Client: One methionine, on a helix of the SCP2 sterol-binding domain-containing protein from Rubrobacter taiwanensis, meets both chains of my antibody Fv. How do changes around it fare?

The target: MKTDNVSRYKPGTGGSVSRYGSAAEYFDHISRNLDPERARGIKGTYLFDISGAGKWTADFRDGEVTIEEGETKEPECTIMAGEEDWLRLVSGELDPMSATMSGKLRMKGDMSKAMQLQKIL

The starting Fv: VH: QVQLLQSGAELVRPGSSVKISCKASGYTFTNFAMHWVKQRPGQGLEWIGQINLDTGDPHYNGNFRDKATLTADKSSSTAYMHLSSLTSEDSAVYFCARGTEKYAEYEYWGQGTLVTVSA VL: DIQMTQSPASLSVSVGETVTITCRASENVGKYLIWYQQKQGKSPQLLVYAVSKLADGVPSRFSGSGSGTQYSLKINSLQSEDFGSYYCQHFSFFNATFGAGTKLEIK

The predicted pose of the binder on its target:
Amino acid sequence: MKTDNVSRYKPGTGGSVSRYGSAAEYFDHISRNLDPERARGIKGTYLFDISGAGKWTADFRDGEVTIEEGETKEPECTIMAGEEDWLRLVSGELDPMSATMSGKLRMKGDMSKAMQLQKIL
Amino acid sequence: QVQLLQSGAELVRPGSSVKISCKASGYTFTNFAMHWVKQRPGQGLEWIGQINLDTGDPHYNGNFRDKATLTADKSSSTAYMHLSSLTSEDSAVYFCARGTEKYAEYEYWGQGTLVTVSA
Amino acid sequence: DIQMTQSPASLSVSVGETVTITCRASENVGKYLIWYQQKQGKSPQLLVYAVSKLADGVPSRFSGSGSGTQYSLKINSLQSEDFGSYYCQHFSFFNATFGAGTKLEIK
Repeated sequence: MKTDNVSRYKPGTGGSVSRYGSAAEYFDHISRNLDPERARGIKGTYLFDISGAGKWTADFRDGEVTIEEGETKEPECTIMAGEEDWLRLVSGELDPMSATMSGKLRMKGDMSKAMQLQKIL
Repeated sequence: QVQLLQSGAELVRPGSSVKISCKASGYTFTNFAMHWVKQRPGQGLEWIGQINLDTGDPHYNGNFRDKATLTADKSSSTAYMHLSSLTSEDSAVYFCARGTEKYAEYEYWGQGTLVTVSA
Repeated sequence: DIQMTQSPASLSVSVGETVTITCRASENVGKYLIWYQQKQGKSPQLLVYAVSKLADGVPSRFSGSGSGTQYSLKINSLQSEDFGSYYCQHFSFFNATFGAGTKLEIK
């Protein structure tokens, strides 16, 4: 941890800096460190198609997730973005609604599943 | 500076079709979705749909799925809306509009294309 | 689908008066509430975004406010160029939805 004053401190002074250096790093982190409370109510199979990086299949089970590289199952919902935009989304730098409106975030399949992902973005 | 220039007014008969163009300039065409909005005379604004200009994939308001078809030509930086099986209810001004990355707002609008469906 | 109820439908007012236009959403729309001004025969123009942020070049006599399902646009000391129609709007992942509009007429 780069900061020692956790009880009072807001991490990082540069709010535009991504927490992850790549999409692969993000999905590896989430596969091991997903907060069950934030993931509550997310269920189903998602495909994350991150252009410039790769694809990941995620199975959410109401607070738990299993993530595999590649398209390993038929997804109920597909999420598409470029790698740079994805990293901005997961860092909070890019607003998900504005990304959808600008076409930087695309969603196909079960739209109720797409709405559930807001909890972790 | 960003500009959206639409094709000219159309006078058409019921049952025919029309294709409206929206030529974009002043930005990278494929970086933003193009949206379309209908306004009947003396009425409010009604969202028709959007098209992702990088993939060509459209998404429609359900009321327009059987009425409008959205396409684009990347080489000319031009978006199109095709309206089919025209009736008097389709007489309106049609706008194209581009969003931003900030919040879900339309900062840039075309000048509008008047479509008049007359027997 | 989210419904946007805008009121009043029209107002007849004089220059110098203060006007409040309201927009009620059928569910919480958060910060995704936008206001447009449209002069007769022209395209809509962005006025307020993110509930309360003024677009570039918009005079400070305009202000937006609200949260949850209730939002307002206030125009202090109306000027002659402020007459026209006003629309609220929100955007969801799939759709944009506009209010029915408020026509502001000179008295």

Consultant: That is target M101, numbering each chain sequentially rather than by an antibody scheme. Every structure and outcome here is a computational prediction about the interface, not a measurement. Each variant is built on and compared with the incumbent, the best design so far.

Client: Take heavy-chain E105→I. The glutamate only grazes target M101.

Consultant: It ranks about level, so the start remains the incumbent. Isoleucine is equally peripheral, and light-chain F91 loses contact with target T100. The charge seems dispensable.

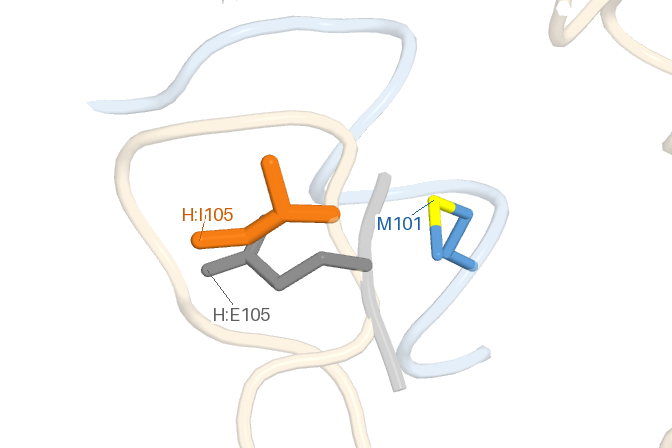
Heavy-chain E105→I beside target M101, with the old side chain gray, the new one orange and target residues blue. Each close-up shows one of several predicted models, with close polar atoms joined by dashes; some don't hold up in repeat predictions, and the text doesn't count them.

Client: What about heavy-chain D57→E / light-chain F93→I? The aspartate forms a salt bridge with target R106; the phenylalanine lies against target P96, M97, M107, M115 and Q118.

Consultant: That is a poorer predicted binder, with no reliable pose. Isoleucine may cover this largely nonpolar patch less well than a ring, though the changes are not separated.

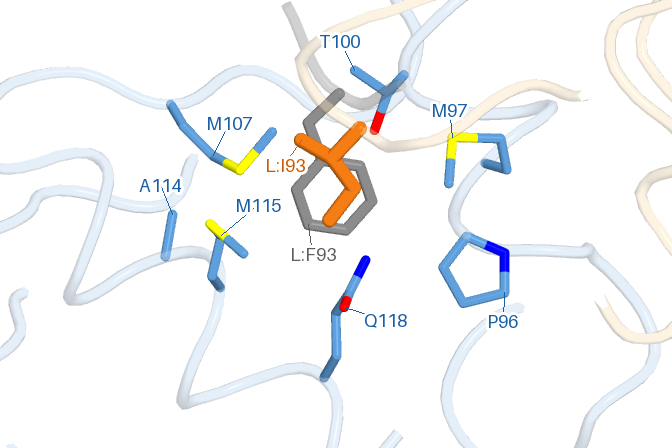
Light-chain F93→I among target P96, M97, M107, M115 and Q118.

Client: And heavy-chain D57→Q / light-chain F93→H, at the same positions?

Consultant: It ranks worse, and its placement is uncertain. Glutamine cannot form the salt bridge, and histidine puts a polar ring among methionines; either could matter.

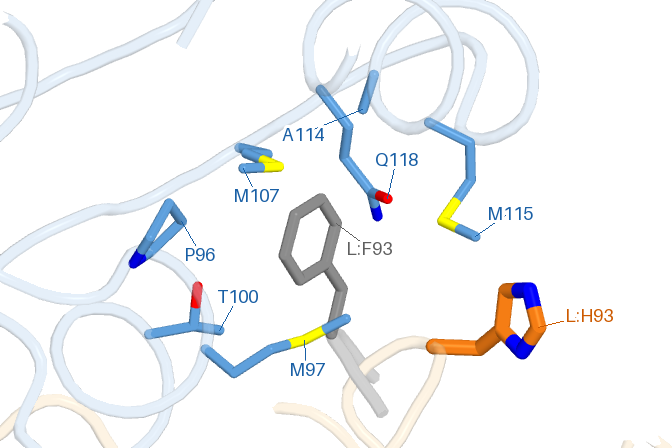
Light-chain F93→H overlaid on the incumbent's pose, near target M97, M107 and M115.

Client: Suppose heavy-chain E105→Y, again at the fringe of target M101?

Consultant: Predicted affinity increases, making this the incumbent. Tyrosine still only brushes M101. Light-chain F93 gains target L121, while light-chain F91 loses target T100 and light-chain F94 loses target M115. These contacts don't explain the gain.

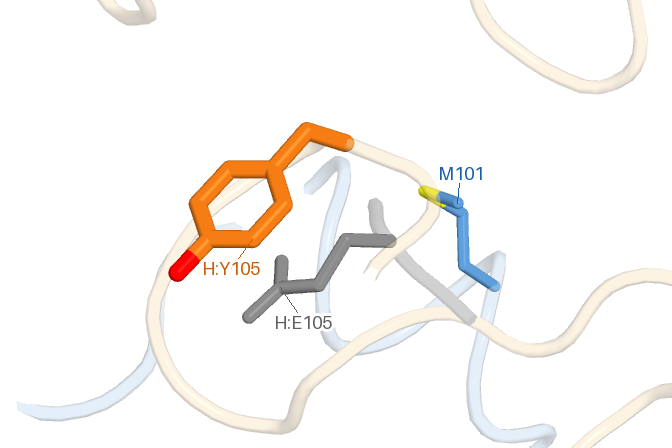
Heavy-chain E105→Y beside target M101.

Client: How about heavy-chain F32→Y / Q50→A / light-chain S92→P? F32 rests on target S102, Q50 skims target T100 and M101, and S92 skims target M97, M115 and Q118.

Consultant: It comes out far behind in the prediction, without a trustworthy pose. Proline might distort the loop carrying light-chain F93, or alanine might leave a cavity, but no single cause is established.

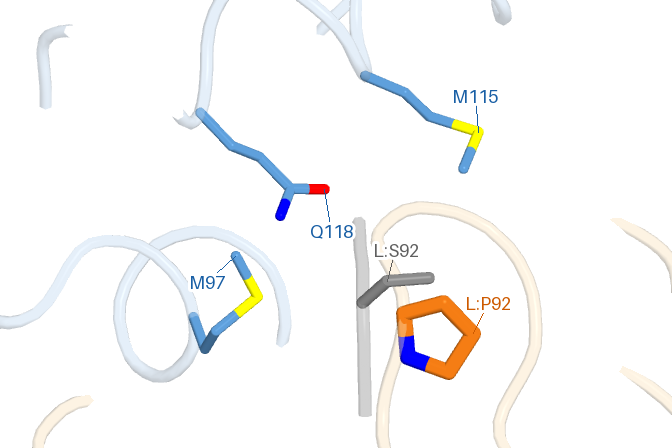
Light-chain S92→P overlaid on the incumbent's pose, near target M97, M115 and Q118.

Client: Consider heavy-chain E101→L / light-chain F93→I. The glutamate pairs with target R88 and K104, and the ring contacts target P96, M97, L105, M107, Q118 and L121.

Consultant: Predicted affinity decreases sharply, and the docking is unresolved. Leucine cannot pair with positive charges, so two anchors probably suffer together.

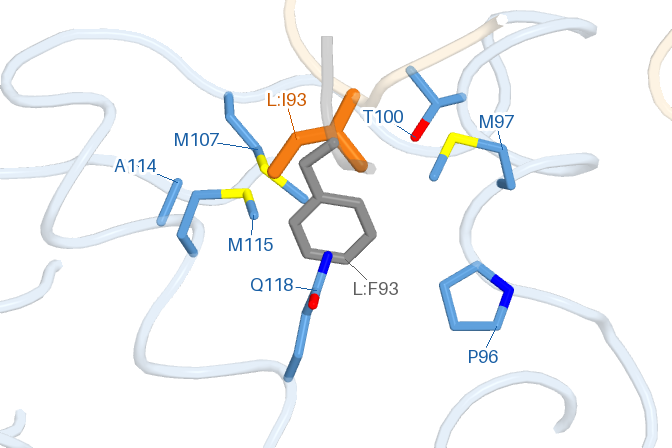
Light-chain F93→I with target P96, M97, M107 and Q118.

Client: And heavy-chain G99→R / light-chain F93→L / F94→K? The glycine just reaches target M101, F93 covers that same patch, and F94 meets target T100, M107 and M111.

Consultant: This is a much poorer predicted binder, with no dependable pose. Arginine may not fit where glycine does, and losing both rings while bringing a charge to the methionines probably costs nonpolar packing.

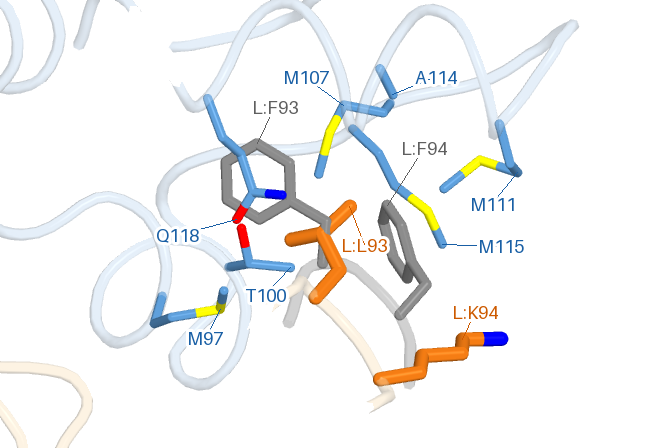
Light-chain F93→L / F94→K near target M97, T100, M107, M111 and M115.

Client: What of heavy-chain F32→Y / A33→S / Y103→I? F32 leans on target S102, A33 lightly meets target M101 through G103, and Y103's backbone hydrogen-bonds to target S98.

Consultant: It ranks worse, and the pose is too uncertain to show why. Isoleucine branches close to the backbone and could disturb the bond to S98. F32→Y has now appeared in two losing variants, but never alone.

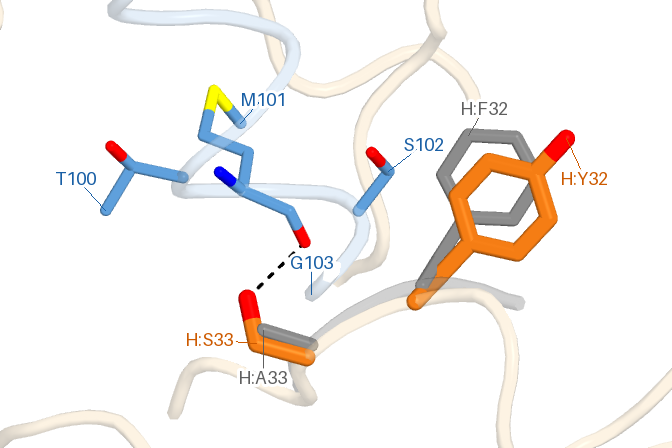
Heavy-chain F32→Y / A33→S beside target T100, M101, S102 and G103.

Client: Next, heavy-chain H59→F / Y106→M. The histidine grazes target M107 and M111; the tyrosine presses against target M101.

Consultant: It falls far behind in the prediction and has no convincing placement. Aromatic rings pack well against methionine, so losing the tyrosine is a plausible cause, although the new phenylalanine could contribute.

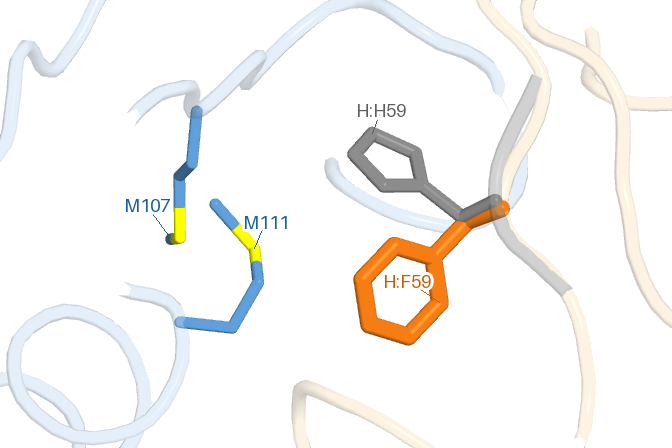
Heavy-chain H59→F overlaid on the incumbent's pose, near target M107 and M111.

Client: How does heavy-chain A33→N / T100→H fare? The alanine has faint contact with target M101 through G103, and the threonine with target S98.

Consultant: It is a better predicted binder and becomes the incumbent. Heavy-chain N33 hydrogen-bonds to target T100's backbone, nestles against target M101 and S102, and makes a backbone-to-backbone bond with S102. Heavy-chain H100's backbone bonds to target S98. This network apparently outweighs three losses: heavy-chain N52's bond to target G103, heavy-chain E101's bridge to target K104, and light-chain F93's contact with target L121. Neither change can take sole credit.

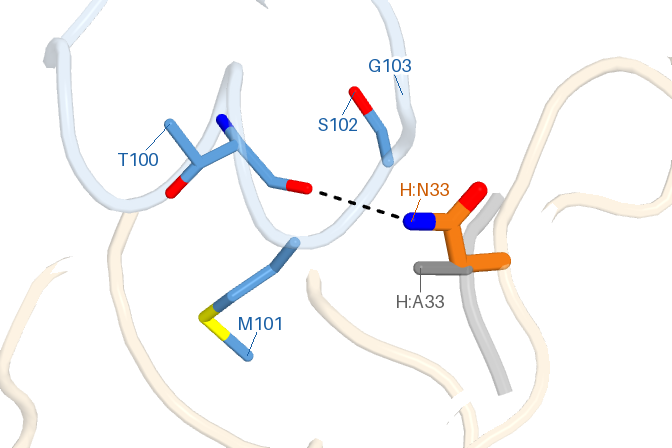
Heavy-chain A33→N with target T100, M101, S102 and G103.

Client: Take heavy-chain A104→P / light-chain F94→Y. The alanine contacts target M97, the phenylalanine target M107 and M111.

Consultant: Predicted affinity increases, and both changes carry forward. The proline spans target D95, M97 and S98, and may stiffen its loop. The tyrosine keeps both methionines, adds target T100 and hydrogen-bonds to target M107's backbone. A ring with a polar tip seems suited to this spot, though the gain belongs to the pair.

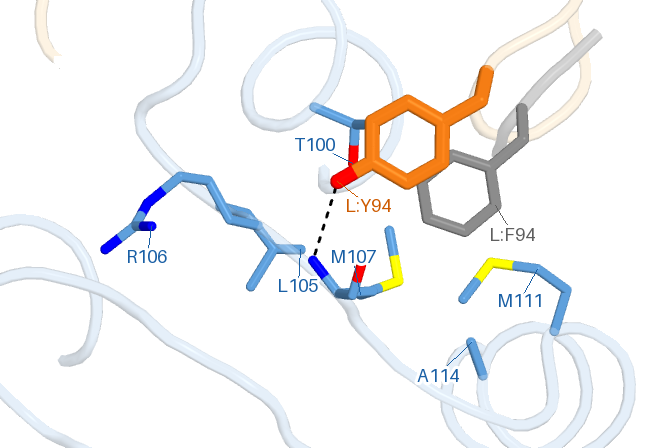
Light-chain F94→Y near target T100, M107 and M111.

Client: And heavy-chain N31→S? The asparagine now hardly reaches target S102 and K104.

Consultant: The ranking is essentially unchanged, and the incumbent stays. Serine makes the same marginal contacts, suggesting little depends on this side chain.

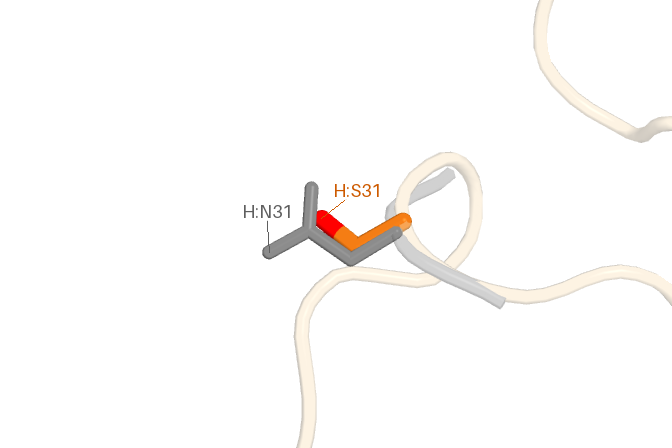
Heavy-chain N31→S, with no target residue close enough to draw.

Client: What about heavy-chain Y103→W / light-chain Y94→I? Y103 bonds through its backbone to target S98; Y94 contacts target T100, M107 and M111 and bonds to M107's backbone.

Consultant: It comes out behind in the prediction. Tryptophan only brushes S98, and isoleucine meets target M111 and M115 without the hydrogen bond. Heavy-chain N33 also loses a bond to target M101's backbone, and heavy-chain E101 its bridge to target R88. Light-chain S92 and F93 gain some contacts, seemingly too little to offset the lost polar ones.

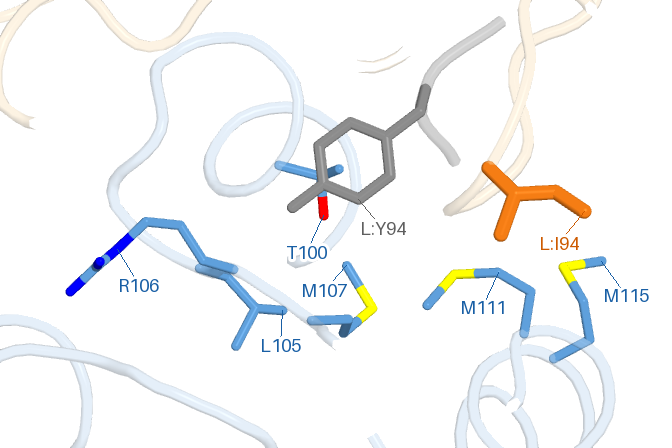
Light-chain Y94→I near target T100, M107, M111 and M115.

Client: Consider heavy-chain D57→E / P58→T / light-chain F91→V. Neither heavy-chain residue holds a stable target contact in the incumbent, while F91 sits against target M97 and M101.

Consultant: It ranks better and takes over as incumbent. Glutamate restores the salt bridge to target R106, plausibly through its longer reach. Threonine stays out of steady contact, and valine keeps both methionines. The bridge is the likeliest contributor, and this suggests that F93→I was the liability when paired with D57→E earlier, though the background differs.

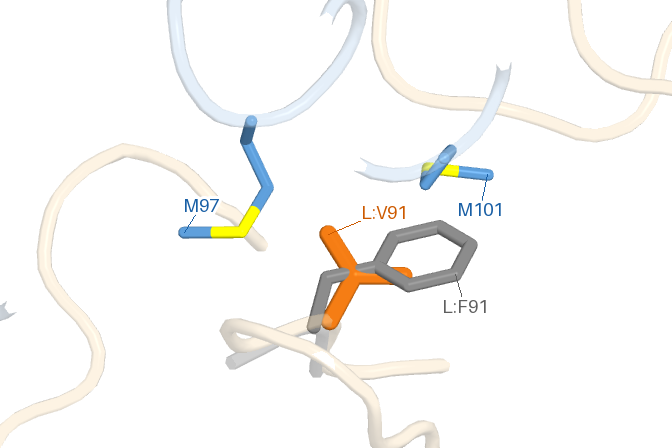
Light-chain F91→V against target M97 and M101.

Client: How about light-chain Y32→T / S92→P? The tyrosine hydrogen-bonds to target D95 and lies over D95 and M97; the serine skims M97.

Consultant: Predicted affinity decreases. Both new residues merely graze target M97. Light-chain K31 loses its salt bridge to target D95 and light-chain V91 loses M97, although light-chain F93 gains target P96. Threonine is probably too short to replace tyrosine, and proline may add strain.

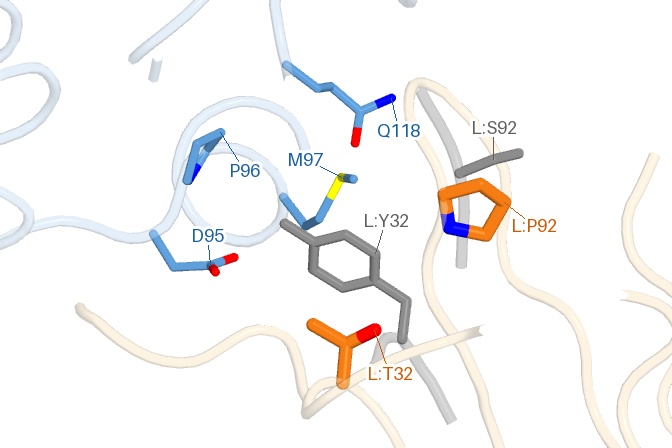
Light-chain Y32→T / S92→P near target D95, P96, M97 and Q118.

Client: And heavy-chain Y103→F / light-chain S92→K? The tyrosine has its backbone bond to target S98, and the serine is at the edge of target M97.

Consultant: The prediction is about even, so neither change is kept. Phenylalanine preserves the backbone bond, suggesting the hydroxyl is unnecessary, and lysine stays as peripheral as serine.

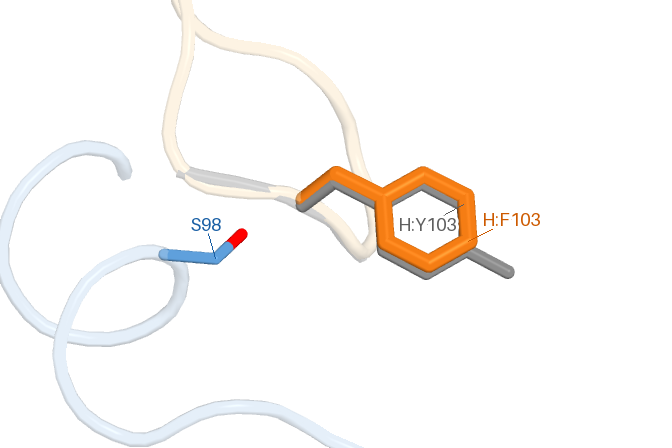
Heavy-chain Y103→F beside target S98.

Client: What of heavy-chain E101→Q / P104→M? The glutamate bridges to target R88; the proline fits against target D95, M97 and S98.

Consultant: It ranks far worse, with no credible pose. Glutamine removes the charge and methionine the backbone constraint, and either might unsettle the loop that grips S98.

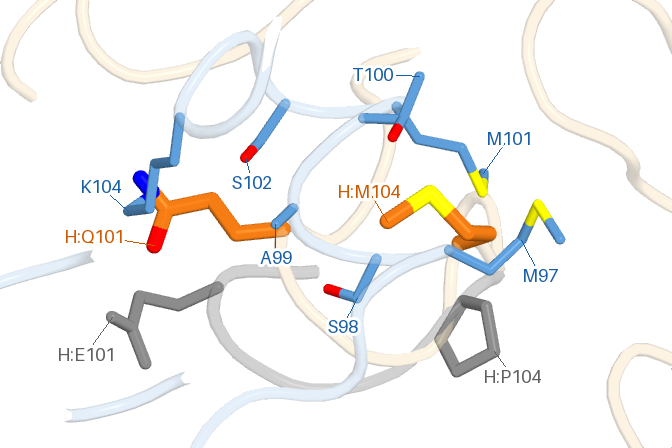
Heavy-chain E101→Q / P104→M overlaid on the incumbent's pose, near target M97, S98, M101 and K104.

Client: Which design is best overall?

Consultant: The one carrying heavy-chain A33→N / D57→E / P58→T / T100→H / A104→P / E105→Y and light-chain F91→V / F94→Y. It is a far better predicted binder than the start, with a confidently modelled interface.

Its sequence: VH: QVQLLQSGAELVRPGSSVKISCKASGYTFTNFNMHWVKQRPGQGLEWIGQINLDTGETHYNGNFRDKATLTADKSSSTAYMHLSSLTSEDSAVYFCARGHEKYPYYEYWGQGTLVTVSA VL: DIQMTQSPASLSVSVGETVTITCRASENVGKYLIWYQQKQGKSPQLLVYAVSKLADGVPSRFSGSGSGTQYSLKINSLQSEDFGSYYCQHVSFYNATFGAGTKLEIK

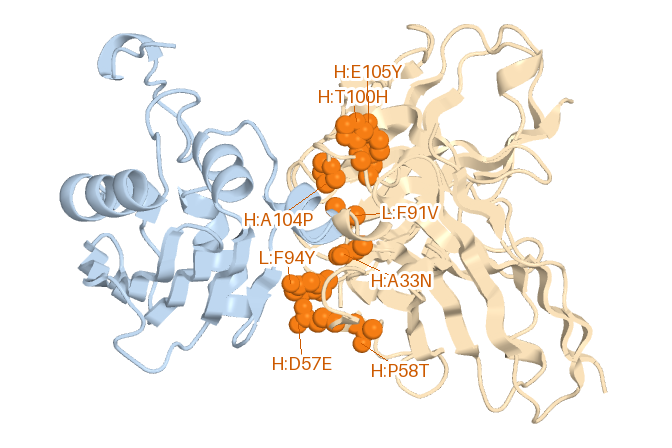
The final complex, with the target pale blue, the binder pale orange and side chains that differ from the start as orange spheres.

Client: So what does this target want from a binder?

Consultant: The predictions favor nonpolar cover for its methionines, surrounded by polar anchors. Target M101 takes heavy-chain H35 and Y106 and light-chain V91. The patch around target M97, M107, M111 and M115 favors rings at light-chain 93 and 94, with tyrosine at 94 also reaching the target's backbone.

Heavy-chain N33 and H35 hydrogen-bond to the backbone within target T100 through S102, while the backbones of heavy-chain H100, K102 and Y103 hold target S98, beside heavy-chain P104. Acidic residues at heavy-chain 57 and 101 meet target R106 and R88, and light-chain K31 and Y32 hold target D95. Tyrosine is favored at heavy-chain 105 for unclear reasons, while heavy-chain 31 appears tolerant.

The predictions argue against neutralizing heavy-chain E101, replacing the rings at heavy-chain 106 or light-chain 32, 93 and 94 with smaller or nonaromatic side chains, and putting proline at light-chain 92. Those warnings all rest on combined changes, so each individual effect remains an inference.